What a nanobody needs to fit a Reichenbachiella sorting domain protein

The target is a T9SS type A sorting domain-containing protein from Reichenbachiella sp., possibly just one domain of it. The binder is a nanobody of 121 residues.

Target sequence: QTLHLKPEASMMGAIQVYIFKESGKIVETTTLHKTYLTQVFEIDVQNLNRGLYFVKMINDNTTATFKISKE

Starting nanobody: QVQLVESGGGLVQPGGSLRLSCAASGITISDYLMGWYRQAPGKQRELVARSVGDGPTNYADSVKGRFTISRDNDKSTVYLQMNSLKPEDTAVYYCNIDWVDLEENELEESWGQGTQVTVSS

The predicted pose of the binder on its target:
Amino acid sequence: QTLHLKPEASMMGAIQVYIFKESGKIVETTTLHKTYLTQVFEIDVQNLNRGLYFVKMINDNTTATFKISKE
Amino acid sequence: QVQLVESGGGLVQPGGSLRLSCAASGITISDYLMGWYRQAPGKQRELVARSVGDGPTNYADSVKGRFTISRDNDKSTVYLQMNSLKPEDTAVYYCNIDWVDLEENELEESWGQGTQVTVSS
Repeated sequence: QTLHLKPEASMMGAIQVYIFKESGKIVETTTLHKTYLTQVFEIDVQNLNRGLYFVKMINDNTTATFKISKE
Repeated sequence: QVQLVESGGGLVQPGGSLRLSCAASGITISDYLMGWYRQAPGKQRELVARSVGDGPTNYADSVKGRFTISRDNDKSTVYLQMNSLKPEDTAVYYCNIDWVDLEENELEESWGQGTQVTVSS
């Protein structure tokens, strides 16, 4: 099972991604390298238990957060 | 609720050093995303350093090689060691942490009130 991320068009270059489990603890970290405006990334989440998670994407200028539910 | 208190700021000459502390109450910080930001008068708040548990650290280019973020999990405290200070480093320094508000079901940020660092001859 994979998570598909499409960062905002303004979010270019190195993007740090943090996945928080419901308790607030970080269970995954990775760095994406966005080189074109419409790029989509896949993150392998097979190792995560079922449950609710929060995903935060950060580069130098912007952040974005959202929730996911792992089946 | 997570509360953060910064300390260790002060007046220092160029080339000097300071160590900032950020004490977190009510949590064990070992797995949390925490960072230091700064804001100079008339400017927007900017990243200085960010770290997550055992994961990677990130530094602003302007401080790489001079500043080091570290943690003492037993004291629930995050530090910023600032060496080779320059007048451009003058700012209010803020600590922050991301946490989950279970009642609101949201990822939240908490910020300290800040500590002033002034680098001046």

The site on the target combines strand residues, including Gln16, Tyr18, Phe20, Phe54, Lys56 and Ile58, with a loop running from Lys21 to Ile26. Numbering is sequential along each chain and follows no antibody scheme. All structures and outcomes here are computed, and none has been confirmed by experiment.

Each mutant is made from the working design, the best nanobody so far, and compared with it. Substitutions are always in the nanobody.

1. Should we expect glycine in place of Asp98 to boost binding? No, expect a decline. In CDR3, Asp98 lies against the target's Phe20 and forms a salt bridge with its Lys56. The mutant cannot be placed confidently on the target, plausibly because glycine has no side chain to offer either partner.

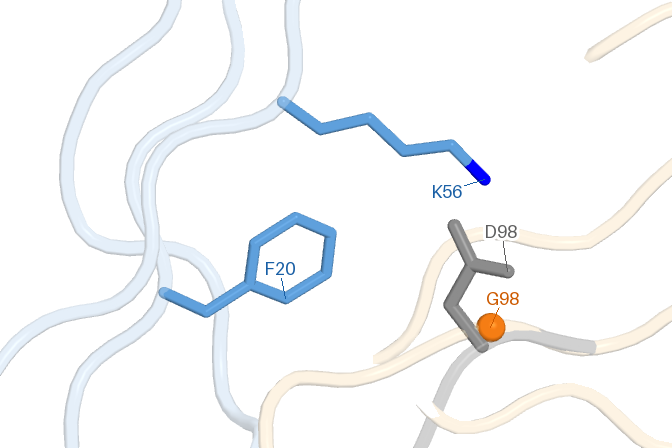
Glycine in place of Asp98, overlaid on the earlier pose, with the old side chain gray, the new residue orange and the target's Phe20 and Lys56 blue. Dashes in these pictures mark polar contacts in a single prediction; the description keeps to bonds found in a majority of the models.

2. Do arginine in place of Gly55 and lysine in place of Asn58 leave the target bound more firmly? Yes, more firmly, according to the prediction. Both sit in CDR2, where Gly55 has no lasting contact and Arg55 reaches the target's Thr29 with a hydrogen bond. Asn58 rests on the target's Gln16 and hydrogen-bonds to its Tyr18, whereas Lys58 only grazes Gln16, and the nanobody's Thr57 now bonds to Tyr18 and leans on it. This mutant alone cannot apportion the credit, and both substitutions enter the working design.

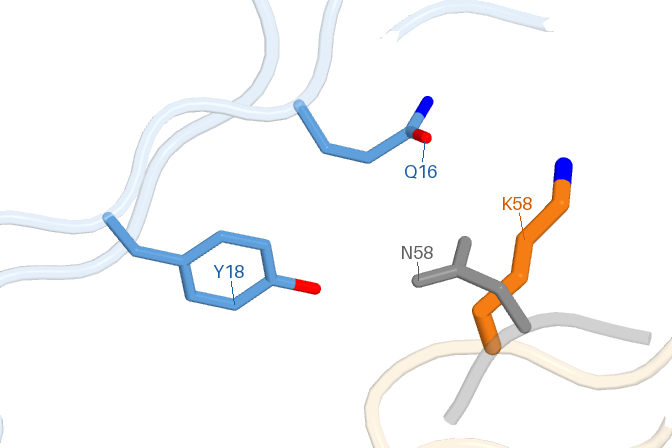
Lysine in place of Asn58, with the target's Gln16 and Tyr18.

3. Which is predicted to bind more tightly, the working design or a mutant with glutamate in place of Ser30? The mutant, which becomes the working design. In CDR1, Ser30 makes no steady contact, while Glu30 just brushes the target's Lys25. Attraction between opposite charges may help, although so faint a contact is thin evidence.

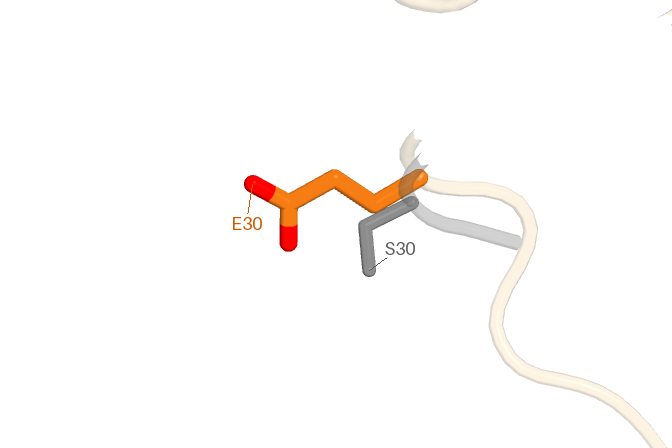
Glutamate in place of Ser30, with no target residue close enough to be drawn.

4. True or false: would alanine in place of Pro56 cost some binding? False; predicted binding stays about the same. Neither residue keeps in contact with the target from this CDR2 position, and the loop apparently manages without proline's rigidity. The working design keeps Pro56.

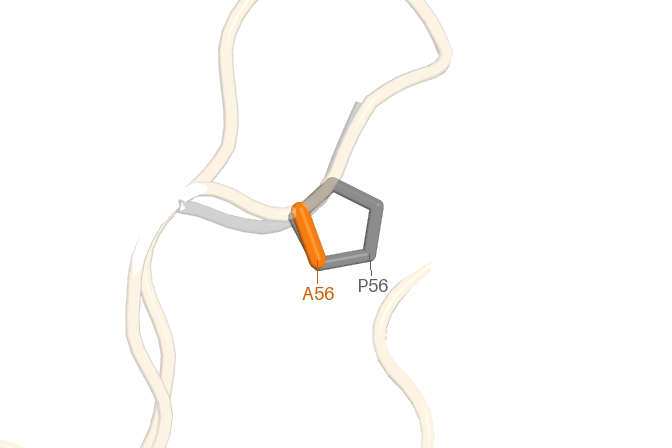
Alanine in place of Pro56, with no target residue within drawing range.

5. What happens to binding with proline in place of Leu33? It is predicted to deteriorate sharply. From CDR1, Leu33 nestles against a hydrophobic patch formed by the target's Tyr18, Phe20 and Ile26. The mutant has no reliable pose, perhaps because proline has less reach and also constrains the backbone.

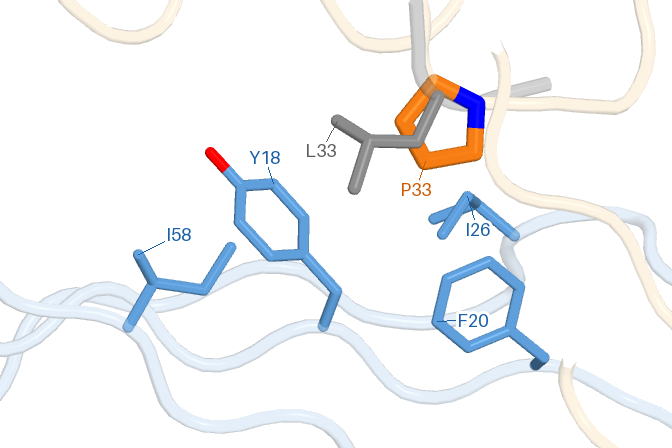
Proline in place of Leu33, overlaid on the earlier pose beside the target's Tyr18, Phe20, Ile26 and Ile58.

6. Would glutamate in place of Asp98 be a gain or a loss? A large predicted loss. Glutamate keeps the charge that pairs Asp98 with the target's Lys56, yet the mutant's position on the target becomes uncertain. Together with the glycine result, this suggests that the space beside the target's Phe20 needs an acid of aspartate's length.

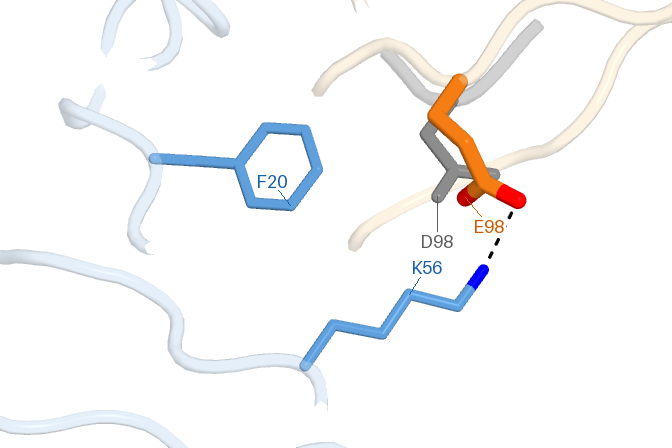
Glutamate in place of Asp98, with the target's Phe20 and Lys56.

7. Should we expect asparagine in place of Tyr32 to boost binding? No, expect little change. In the working design, this CDR1 tyrosine hydrogen-bonds to the backbone of the target's Ser23 and covers its Gly24 and Lys25, while the smaller asparagine merely skims Gly24. The nanobody's Thr57 and Val100 also lose some packing, but its Asp31 gains a salt bridge to Lys25, which may compensate. Tyr32 stays.

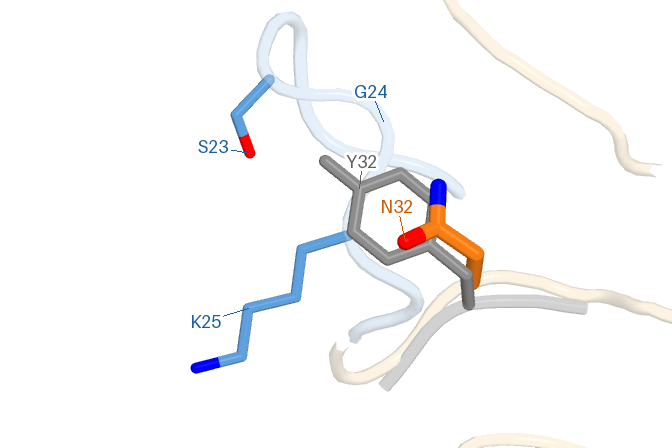
Asparagine in place of Tyr32, with the target's Ser23, Gly24 and Lys25.

8. Does proline in place of Leu107 leave the target bound more firmly? No, less firmly in the model. This CDR3 leucine spans the target's Phe20, Phe54, Lys56 and Thr65, of which proline touches only Phe54. The nanobody's Leu33 also loses Phe20, and its Asn105 loses a backbone hydrogen bond to the target's Lys67, so the disturbance seems to spread beyond the substitution.

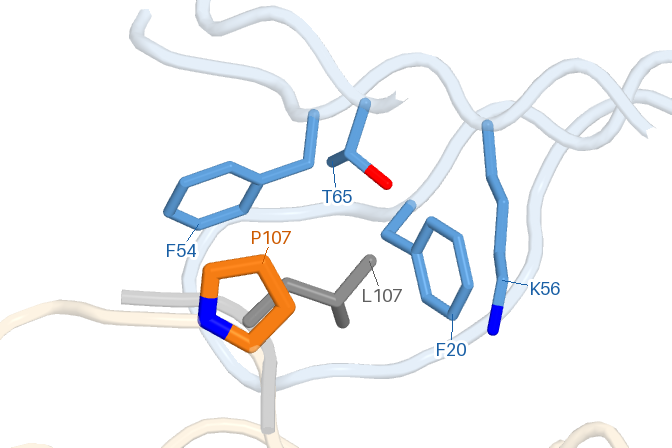
Proline in place of Leu107, with the target's Phe20, Phe54, Lys56 and Thr65.

9. Which is predicted to bind more tightly, the working design or a mutant with isoleucine in place of Leu33? The working design, by a wide margin. Isoleucine matches leucine in size and oiliness, but it branches closer to the backbone. No convincing pose emerges, suggesting that the target's Tyr18, Phe20 and Ile26 demand a particular shape.

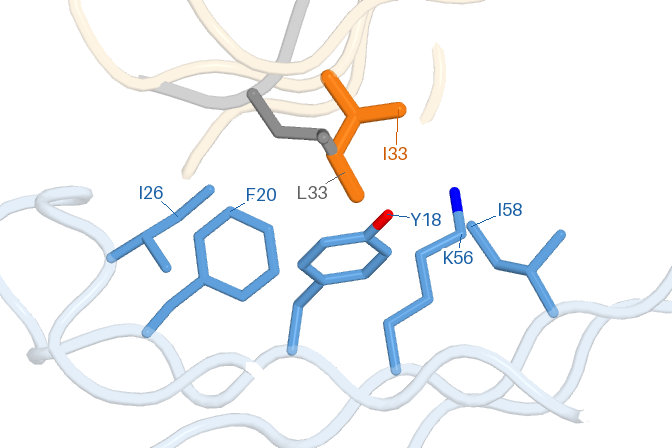
Isoleucine in place of Leu33, with the target's Tyr18, Phe20, Ile26, Lys56 and Ile58.

10. True or false: would tyrosine in place of Val100 cost some binding? True, a great deal is predicted to be lost. Val100, in CDR3, tucks between the target's Phe54 and its loop residues Glu22, Ser23 and Gly24. The mutant finds no dependable placement, probably because an aromatic ring is too bulky for that corner.

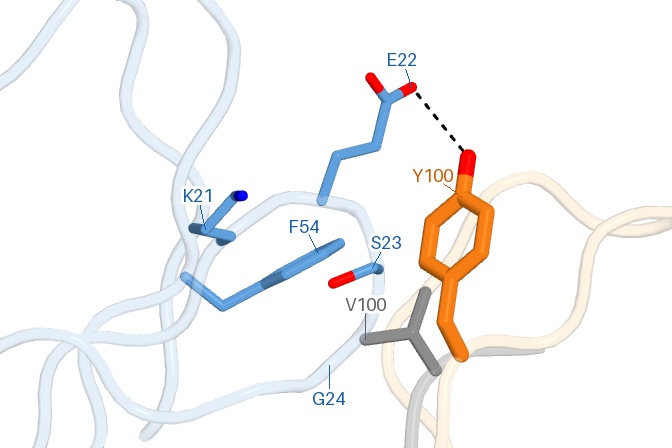
Tyrosine in place of Val100, with the target's Lys21, Glu22, Ser23, Gly24 and Phe54.

11. What happens to binding with glycine in place of Arg50? It is predicted to deteriorate. This CDR2 arginine hydrogen-bonds to the target's Gln16 and lies along its Tyr18 and Ile58. Glycine supplies neither the polar tip nor the long stem, which may be why the mutant's pose is uncertain.

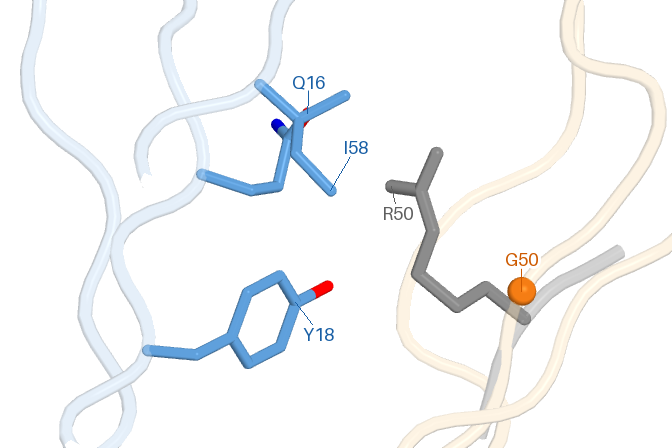
Glycine in place of Arg50, with the target's Gln16, Tyr18 and Ile58.

12. Would methionine in place of Leu33 be a gain or a loss? A predicted loss. Methionine retains the target's Tyr18, Phe20 and Ile26 and even reaches its Lys56. However, the nanobody's Asp31 loses its backbone hydrogen bond with Ile26, and its Thr57 stops leaning on Tyr18. The longer, flexible chain seems to fit only by displacing other contacts.

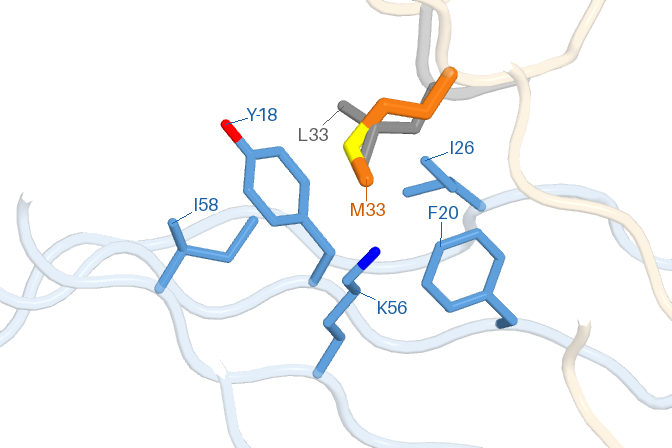
Methionine in place of Leu33, with the target's Tyr18, Phe20, Ile26, Lys56 and Ile58.

13. Should we expect isoleucine in place of Thr57 to boost binding? No, expect a decline. Isoleucine still rests on the target's Tyr18 from CDR2, but lacks threonine's hydroxyl for bonding to it. The nanobody's Arg50 picks up a hydrogen bond to Tyr18 while its Val52 loses touch with that ring, apparently an unfavorable exchange overall.

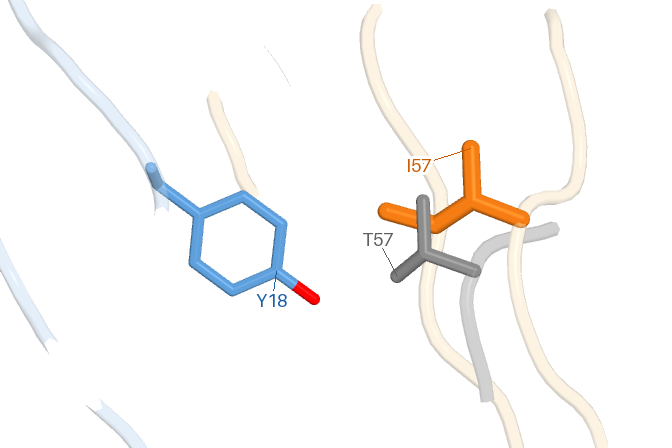
Isoleucine in place of Thr57, with the target's Tyr18.

14. Does asparagine in place of Lys58, restoring the starting residue, leave the target bound more firmly? No, the predicted hold is weaker. Asn58 recovers its contact with the target's Gln16 and its hydrogen bond to Tyr18, but the nanobody's Thr57 no longer lies against that ring. Since Arg55 remains, lysine has a benefit of its own, perhaps from leaving Tyr18 to Thr57.

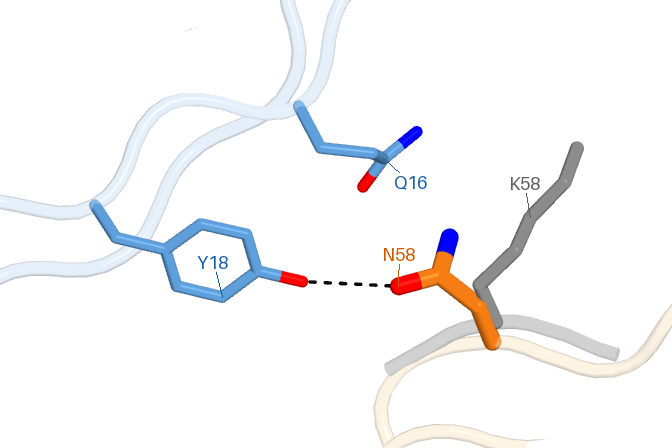
Asparagine in place of Lys58, with the target's Gln16 and Tyr18.

15. Which is predicted to bind more tightly, the working design or a mutant with arginine in place of Tyr32? The mutant, by a wide margin, and it becomes the working design. Arginine keeps the hydrogen bond to the backbone of the target's Ser23 and the packing on its Lys25, while giving up Gly24. Its charged tip is well suited to backbone oxygens, but these contacts do not explain so large a gain.

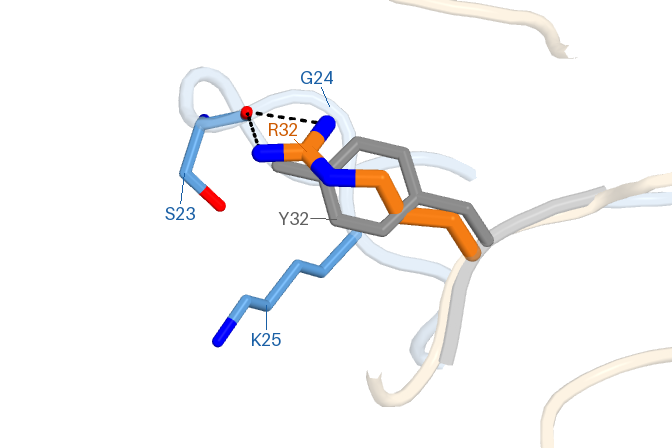
Arginine in place of Tyr32, with the target's Ser23, Gly24 and Lys25.

16. True or false: would aspartate in place of Leu33, together with arginine in place of Lys58, cost some binding? True, the predicted loss is large, and no trustworthy pose remains. Aspartate brings a charge to the target's hydrophobic Tyr18, Phe20 and Ile26, while arginine preserves the charge of a residue that scarcely meets its Gln16. The other Leu33 mutants make aspartate the likelier cause, but the two effects cannot be separated.

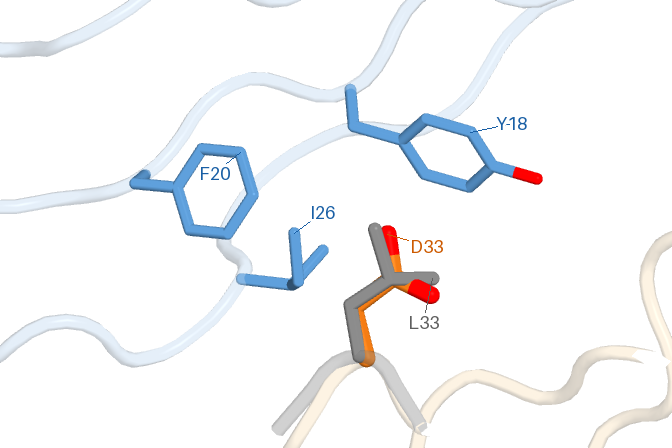
Aspartate in place of Leu33, overlaid on the earlier pose beside the target's Tyr18, Phe20 and Ile26.

The best design overall is mutant 15, which carries Glu30, Arg32, Arg55 and Lys58. It is predicted to bind far better than the starting nanobody, with moderate confidence in the modelled interface.

Final nanobody: QVQLVESGGGLVQPGGSLRLSCAASGITIEDRLMGWYRQAPGKQRELVARSVGDRPTKYADSVKGRFTISRDNDKSTVYLQMNSLKPEDTAVYYCNIDWVDLEENELEESWGQGTQVTVSS

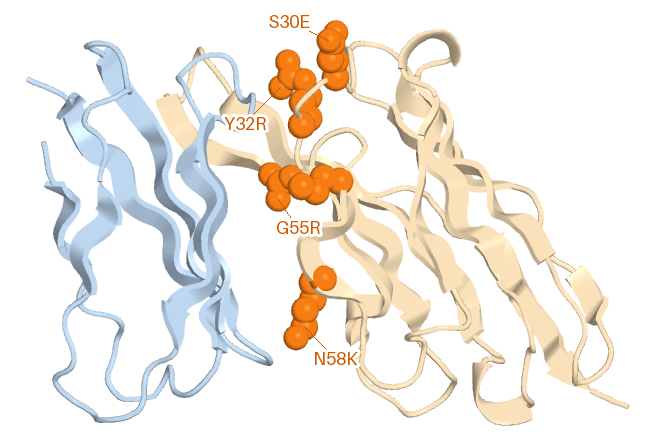
The whole final complex, with the target pale blue, the nanobody pale orange and the side chains that differ from the start as orange spheres.

For this target, the predictions favor closely fitted hydrophobic side chains: leucine at nanobody position 33 against the target's Tyr18, Phe20 and Ile26, leucine at 107 across its Phe20 and Phe54, and a compact valine at 100 beside its loop. The target's Lys56 pairs with the nanobody's short Asp98 and with its Glu109, which no mutant tests.

Around that core, the predictions favor arginine at nanobody position 32 for the target's loop backbone, glutamate at 30 near its Lys25, and arginine at 50 and threonine at 57 beside its Tyr18. Lysine is preferred to asparagine at 58, and Arg55 reaches the target's Thr29, though its separate worth is unknown. They argue against proline at 33 or 107, glycine at 50 or 98, a bulky ring at 100 and isoleucine at 57. Even conservative substitutions at 33 and 98 are best avoided, since shape appears to matter there as much as chemistry.